A phenylalanine near the end of a helix is the most distinctive residue of this site on the arsenical resistance operon repressor from Bacillota. Leucines and a tyrosine extend the nonpolar surface around it, and several acidic side chains also line the site. The design set against it is a helical minibinder of 86 residues. All structures and outcomes here are computed rather than measured, with each effect judged by comparing predicted interfaces.

Target sequence: MCGKINFRRREMDNKYINISKKLKVLSDPKRLEIVDMLSCEELCACEILEKFDISQPTLSSDMKKLEDANIIKSRKEGKNVFYIVNKENLDELYNLLGKIFESSLDCICKK

Starting binder sequence: SLNWQRERARRLRRDVDEARRELPDDPLAQRAERLMRRLERFLDAAEAAGAGDDNEDVNVLFAAFYVLLKMMLKPLKKAIKKKRAQ

The predicted pose of the binder on its target:
Amino acid sequence: MCGKINFRRREMDNKYINISKKLKVLSDPKRLEIVDMLSCEELCACEILEKFDISQPTLSSDMKKLEDANIIKSRKEGKNVFYIVNKENLDELYNLLGKIFESSLDCICKK
Amino acid sequence: SLNWQRERARRLRRDVDEARRELPDDPLAQRAERLMRRLERFLDAAEAAGAGDDNEDVNVLFAAFYVLLKMMLKPLKKAIKKKRAQ
């Protein structure tokens, strides 16, 4: 048997809950593409709307989901809203997923 | 069918293939190749099971693969640029 659970129970539950929330928000093709666009540069709502055939309230809902999950940040400049990727939190998500997949690869390879 | 997931996976595959070609001995490029193969097998299995573009479980796991591969590719793309500038 290759393994024991690589995580302590209580911290594992919190990590999985946080990972699950972020992955669910990212599991939408529109939101995933928005994050891709933002990984290159800061964009305003108008630039994002030009890409997608959606209403401004629909975009605002999507951006709120991304912001509430700490995947992006926003700032207001006059009546414009600008968005940027939350690099620190995405780096953290990457590191946590890497630990999970590395542990899974160690165990799954023994099947 | 998994149309948008396959299109994004093809983009990832091109970038992984470039990294393997340009940096064949780089351990991160080798890890990216292994994860890319897992993603492709996952998508094959999901399609064989009849999953469509809107399957929530498939899309959540796809997002996990996507994040991991994009973050592995970031430093690899920098290393390729540096190599080519020399």

At the start, the binder's third helix supplies most of the interface. Its Val60, Ala63, Ala64, Val67 and Leu68 lie along a surface that includes the target's Leu23, Leu26, Leu97 and Phe101, while its Tyr66 and Lys70 make polar contacts with target Asp36. Binder Arg8, in the first helix, pairs with target Glu33, and binder Arg31, in the second, pairs with target Glu102. Each step makes one mutation in the best design so far and is compared with that design.

The first step changes Pro75 to Lys in the third helix, and the mutation is predicted to be beneficial. The proline has no consistent contact with the target, and the lysine only grazes target Tyr94. So light a contact explains little. Proline lacks the backbone NH that a helix uses for hydrogen bonding, so its removal may steady this end of the binding helix. Lys75 is carried forward.

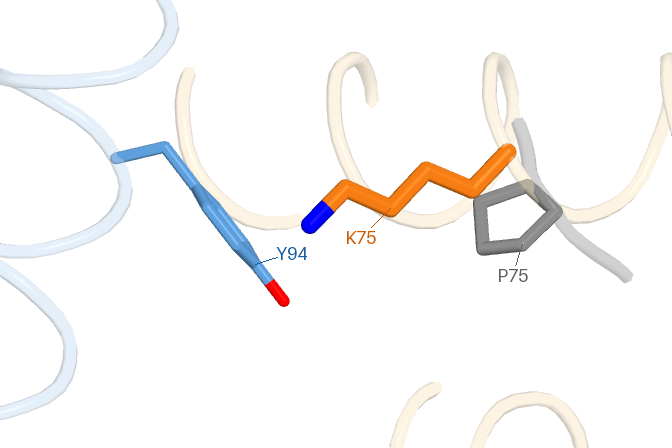
Pro75 to Lys beside target Tyr94, with the old side chain in gray, the new one in orange and the target in blue. Only one of the repeated predictions is pictured each time, with dashes for its possible hydrogen bonds; only those that persist from model to model count as bonds in the text.

Changing Ala63 to Leu, also in the third helix, is strongly disfavored by the calculation. The alanine's methyl group rests against target Leu26 and Ser27, whereas the leucine variant cannot be placed on the target with confidence. There are thus no new contacts to interpret, but the likely inference is that the two surfaces approach too closely here to admit a larger group. Ala63 stays.

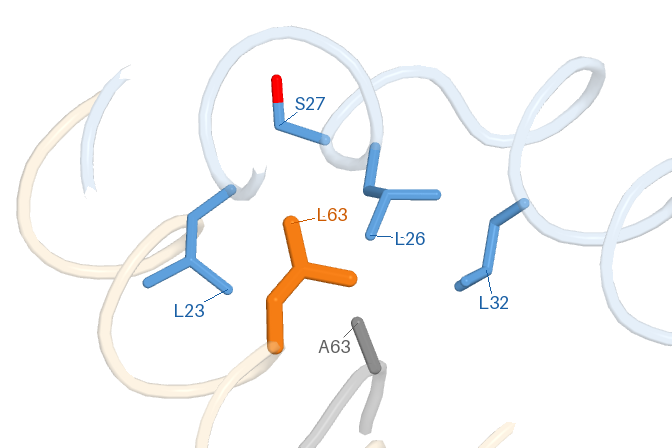
Ala63 to Leu, with target Leu23, Leu26, Ser27 and Leu32.

At the next position, Ala64 to Gly gives a design that is expected to be a stronger binder. Alanine presses on target Leu23 and Leu97, while glycine only brushes these residues and Phe101. Elsewhere, binder Leu68 gains contact with target Gly98 and binder Arg8 with target Pro29, although binder Val67 leaves target Leu93. Glycine usually costs a helix some stability, so removing the methyl group perhaps repays that cost by letting the whole helix seat better. Gly64 joins Lys75 in the best design so far.

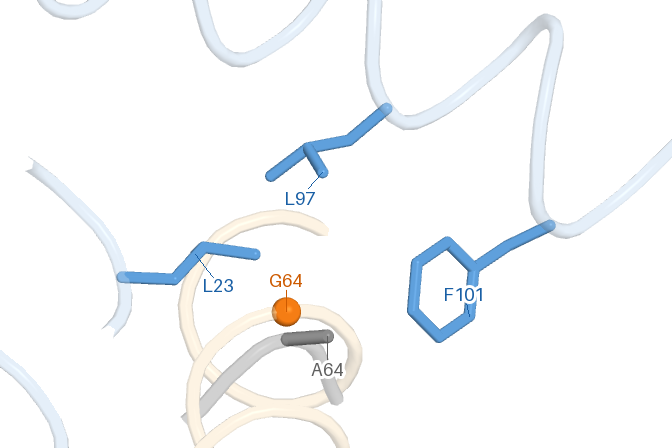
Ala64 to Gly, with target Leu23, Leu97 and Phe101.

In the second helix, Leu28 to Tyr lowers the predicted affinity. The leucine scarcely reaches target Tyr94, and the longer tyrosine forms a hydrogen bond to it. Some packing on target Leu93 and Leu105 also appears, but binder Arg38 loses its hydrogen bond to the backbone of target Phe101, and binder Arg8 its packing against target Pro29. The new bond seems not to compensate for the shifts that accompany it, and Leu28 is retained.

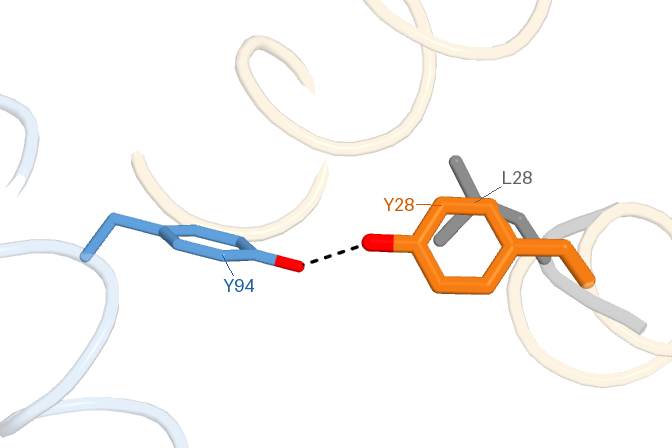
Leu28 to Tyr, with target Tyr94.

Arg31 to Asn, about a turn along the same helix, is predicted to be strongly deleterious. Arginine forms a salt bridge with target Glu102, whereas the short, uncharged asparagine finds no lasting partner. The third helix is affected too: binder Leu68 parts from target Gly98, and binder Met71 from target Leu90 and Asp91. This suggests that the charge pair helps hold the neighboring packing in place. The arginine stays.

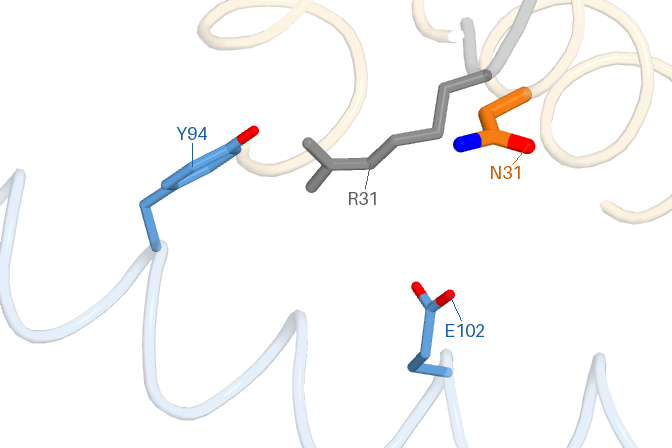
Arg31 to Asn, with target Tyr94 and Glu102.

With Leu68 to Gly, in the third helix, the design is expected to be a much weaker binder. The leucine sits among target Tyr94, Leu97, Gly98 and Phe101, and without it no reliable arrangement of the complex emerges. Glycine probably leaves this hydrophobic patch uncovered, and it may also loosen a helix that already has a glycine one turn away. The mutation is discarded.

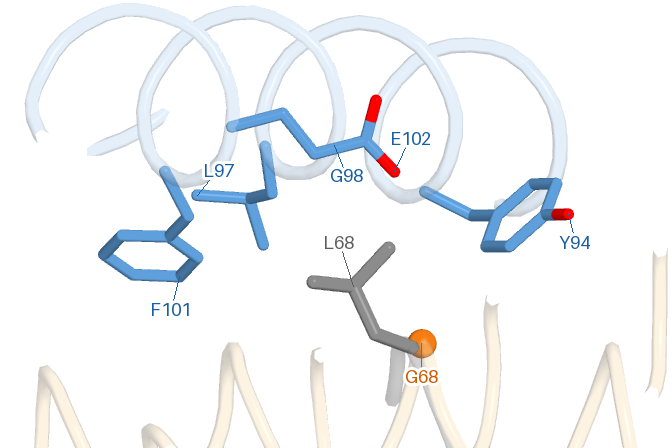
Leu68 to Gly, with target Tyr94, Leu97, Gly98, Phe101 and Glu102.

Lys70 to Met, in the same helix, is strongly favored by the calculation. The lysine's salt bridge with target Asp36 gives way to methionine packing against Asp36 and Ser39, and binder Arg11 gains a salt bridge with target Glu33. A charged group must shed water to enter an interface, and pairing does not always repay that cost. Methionine has a similar reach without the charge, which may suit this spot better, though the new Arg11 pair could also contribute. Met70 is carried forward with Gly64 and Lys75.

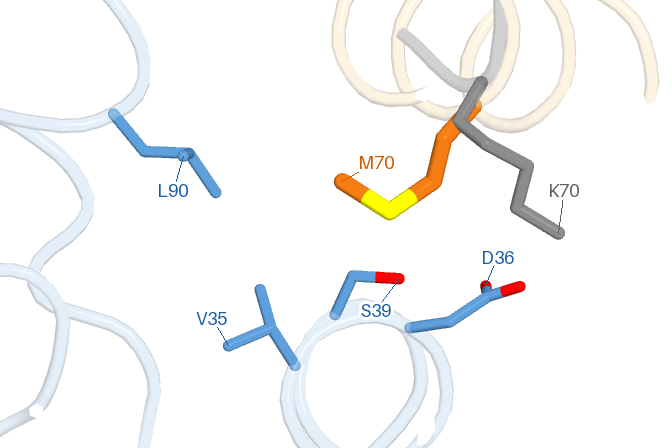
Lys70 to Met, with target Val35, Asp36, Ser39 and Leu90.

The next step, Arg38 to Gln in the second helix, is predicted to be neutral. Arginine donates hydrogen bonds to the backbone of target Phe101, Glu102 and Ser103, where a helix passes into a loop, and it also leans on Glu102. Glutamine keeps only a faint contact with Phe101. The arginine's bonds evidently bring little net gain, possibly because water serves these backbone groups about as well. Arg38 remains.

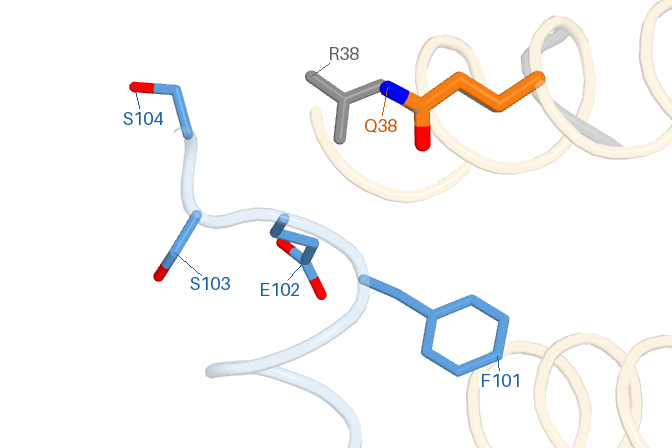
Arg38 to Gln, with target Phe101, Glu102, Ser103 and Ser104.

Nearby, Leu35 to Met leaves the predicted affinity about the same. Leucine is at the limit of contact with target Phe101 and Glu102, and the longer methionine settles against both. The added packing may be offset by the cost of ordering a more flexible side chain. The best design so far keeps Leu35.

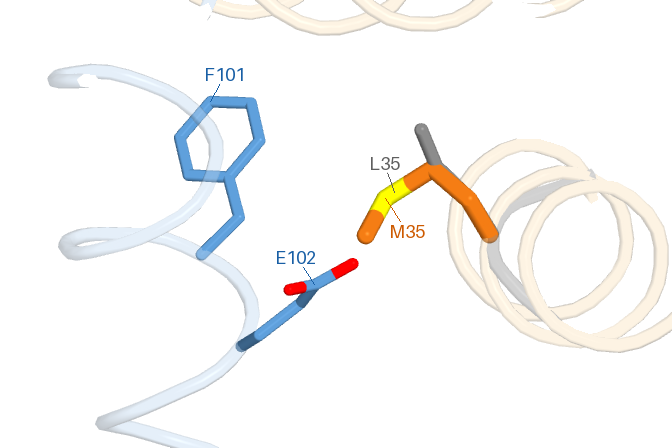
Leu35 to Met, with target Phe101 and Glu102.

Back in the third helix, Gly64 to Leu is predicted to be strongly deleterious. Leucine makes full contact with target Leu23, Leu97 and Phe101, which glycine merely skims. Around it, however, binder Phe65 loses target Phe101, binder Val67 loses target Leu97, and binder Arg38 loses its bond to the Phe101 backbone. The leucine appears to act as a wedge. Since glycine is also preferred to alanine, the inference is that close approach matters more here than a hydrophobic side chain. Gly64 stays.

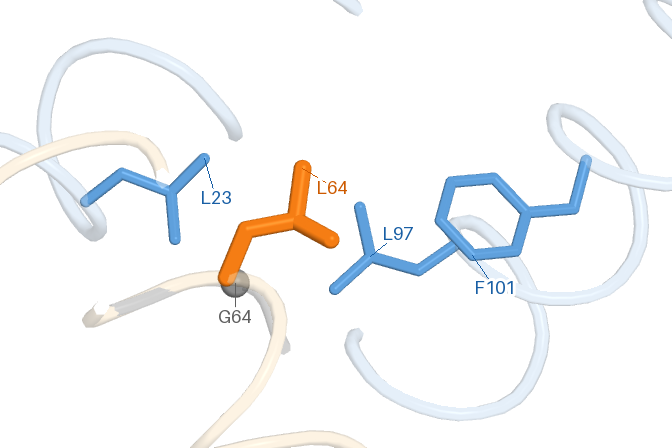
Gly64 to Leu, with target Leu23, Leu97 and Phe101.

Val60 to Ile, one turn earlier, is neither favored nor disfavored by the calculation. Both branched side chains lie against target Leu23 and Lys24, so there seems to be room for the extra carbon but little reward for it. A salt bridge also appears between binder Glu56 and target Lys24, without a net benefit. Valine is kept.

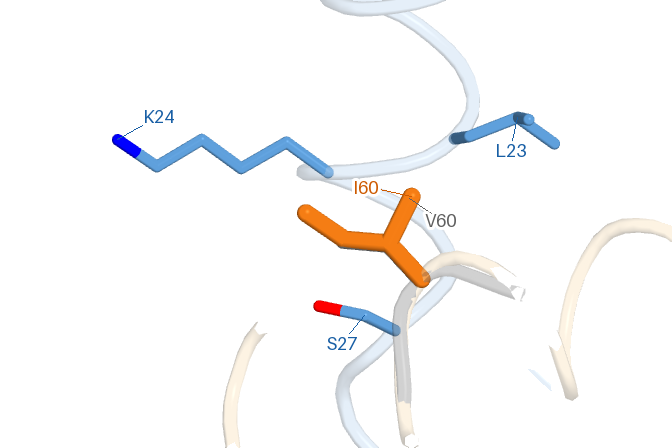
Val60 to Ile, with target Leu23, Lys24 and Ser27.

After Phe62 to Ile, also in the third helix, predicted affinity is much lower. The phenyl ring reaches target Leu32, but the shorter isoleucine makes no persistent contact with the target, and binder Met70 loses its hold on target Ser39. Hydrophobic character alone is apparently insufficient at this position without the reach or shape of the ring. The mutation is not adopted.

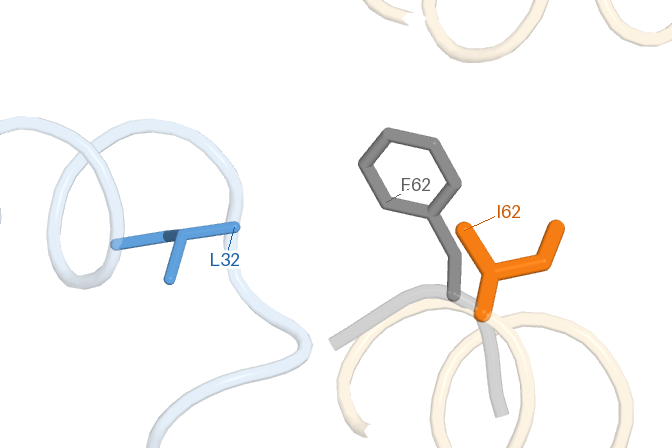
Phe62 to Ile, with target Leu32.

At the same position, Phe62 to Ser is expected to give a much weaker binder. Contact with target Leu32 again disappears from this position. Binder Arg8 and Arg11 lose their salt bridges to target Glu33, and binder Asn59 leaves target Ser27. New contacts from binder Ala63 to target Ser27 and from binder Lys74 to target Ser39 do not make up the difference. Together, the two substitutions suggest that the ring both covers Leu32 and supports the surrounding interface. Phe62 is retained.

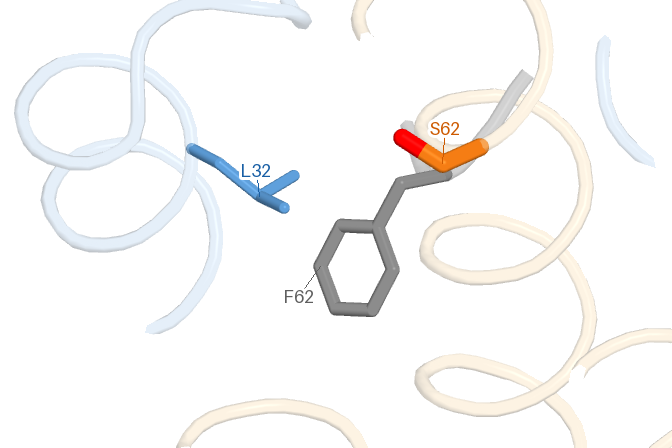
Phe62 to Ser, with target Leu32.

Leu68 to Val is predicted to be neutral. Valine still meets target Tyr94, Leu97 and Gly98, and although it falls short of Phe101, binder Leu35 now rests on that ring. Set beside the glycine result, this implies that the position needs a nonpolar side chain but allows some latitude in its size. Leu68 stays in the design.

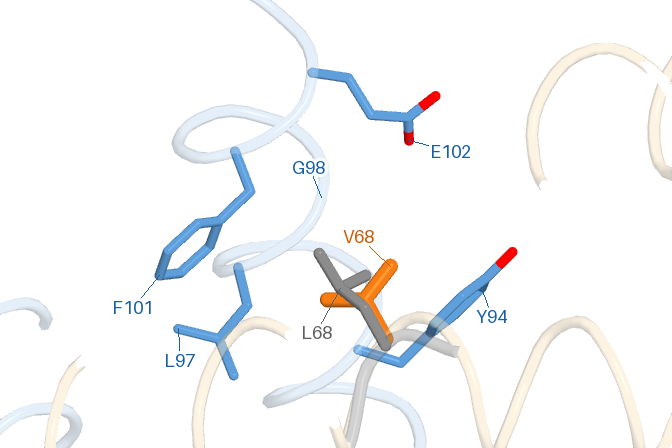
Leu68 to Val, with target Tyr94, Leu97, Gly98, Phe101 and Glu102.

Changing Phe65 to Tyr in the third helix has no clear effect on predicted affinity. Either ring lies against target Phe101, and the added hydroxyl finds no hydrogen-bonding partner on the target. Binder Arg31 gains a hydrogen bond to target Tyr94 and packing against target Glu102, to no evident advantage. The tyrosine is not carried forward.

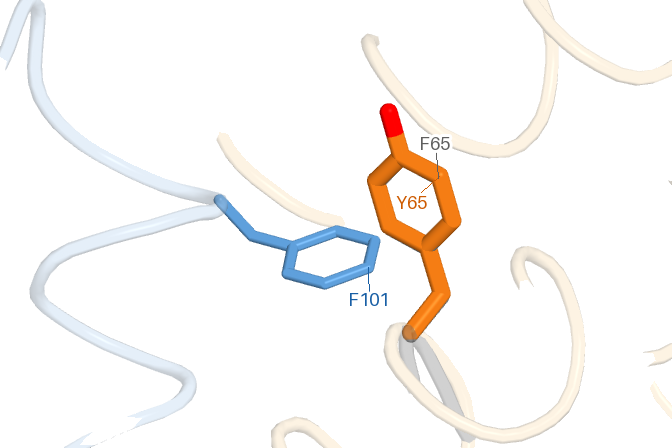
Phe65 to Tyr, with target Phe101.

In the first helix, Arg8 to Phe is expected to give about as strong a binder as before. Arginine touches target Pro29, donates a hydrogen bond to its backbone and pairs with target Glu33. Phenylalanine instead spreads over Pro29, Leu32 and Glu33, and binder Arg31 again adds contacts with target Tyr94 and Glu102. Packing seems to substitute for the polar bonds, perhaps helped by binder Arg11 remaining paired with Glu33. Arg8 is kept.

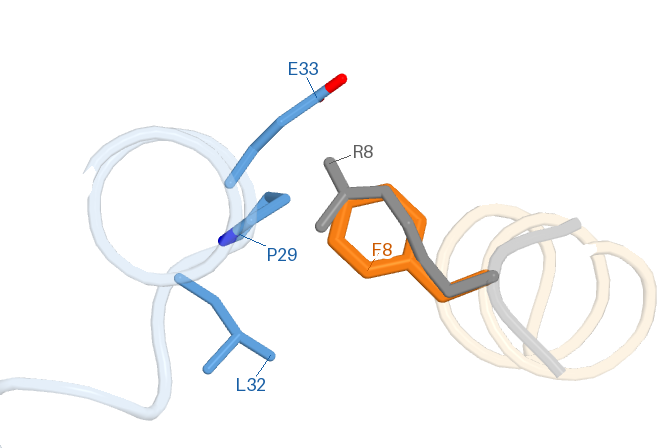
Arg8 to Phe, with target Pro29, Leu32 and Glu33.

The mutation of Phe65 to Gln is predicted to be neutral. Glutamine takes the ring's place against target Phe101, while binder Leu35 gains packing with target Glu102 and binder Lys75 with target Tyr94. Phenylalanine, tyrosine and glutamine all fare alike, so this contact with the target's ring does not appear to require an aromatic partner. Phe65 remains.

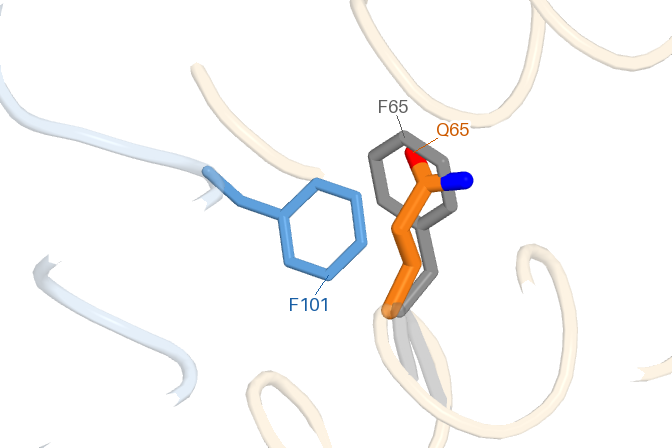
Phe65 to Gln, with target Phe101.

Met72 to Tyr, farther along the third helix, is strongly disfavored by the calculation. Tyrosine preserves the methionine's contact with target Tyr94 and adds a hydrogen bond to target Glu102. Binder Lys75 also gains a hydrogen bond to Tyr94, and the only loss is the packing of binder Arg8 against target Pro29. These contacts do not account for so large a penalty. Met72 is retained.

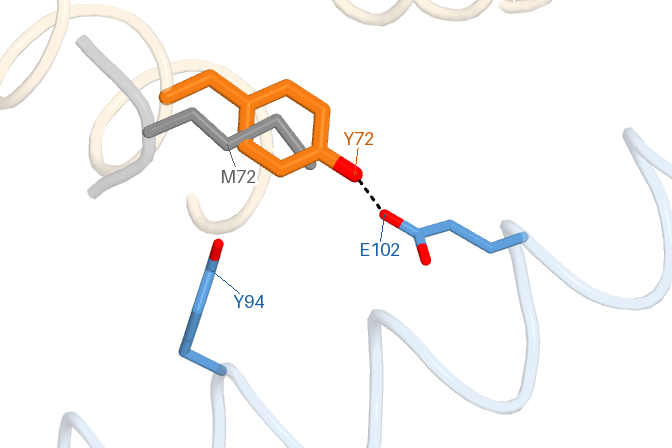
Met72 to Tyr, with target Tyr94 and Glu102.

The best design overall carries Pro75 to Lys, Ala64 to Gly and Lys70 to Met. It is expected to be a much stronger binder than the starting design, and its interface is predicted with confidence.

Final binder sequence: SLNWQRERARRLRRDVDEARRELPDDPLAQRAERLMRRLERFLDAAEAAGAGDDNEDVNVLFAGFYVLLMMMLKKLKKAIKKKRAQ

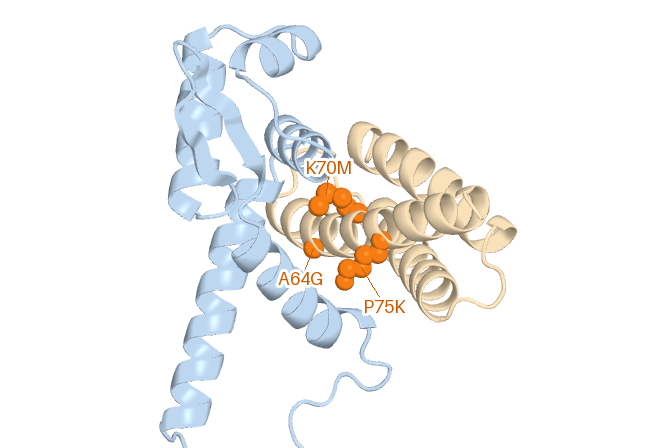
The whole final complex, with the target in pale blue, the binder in pale orange and the side chains that differ from the start as orange spheres.

Against this target, the predictions favor a helix that lies close along the nonpolar surface. They prefer very small binder residues at its center: alanine at position 63, against target Leu26, and glycine at 64, opposite target Leu23, Leu97 and Phe101. On either side they favor larger nonpolar groups, with phenylalanine at 62 reaching target Leu32, and leucine or valine at 68 covering target Tyr94, Leu97 and Gly98. Methionine is preferred to lysine at 70, beside target Asp36 and Ser39, and lysine to proline at 75. Binder Tyr66, Val67 and Met71 also belong to this face, although no step tests them.

Among the polar contacts, the predictions favor keeping binder Arg31 paired with target Glu102. They are more permissive at binder positions 8, 35, 38, 60 and 65, where the substitutions tried change little. They argue against leucine at 63 or 64, glycine at 68, loss of the ring at 62, and tyrosine at 28 or 72, even though both tyrosines add a hydrogen bond. On this surface, a new contact is best judged by whether the rest of the modelled interface stays seated around it.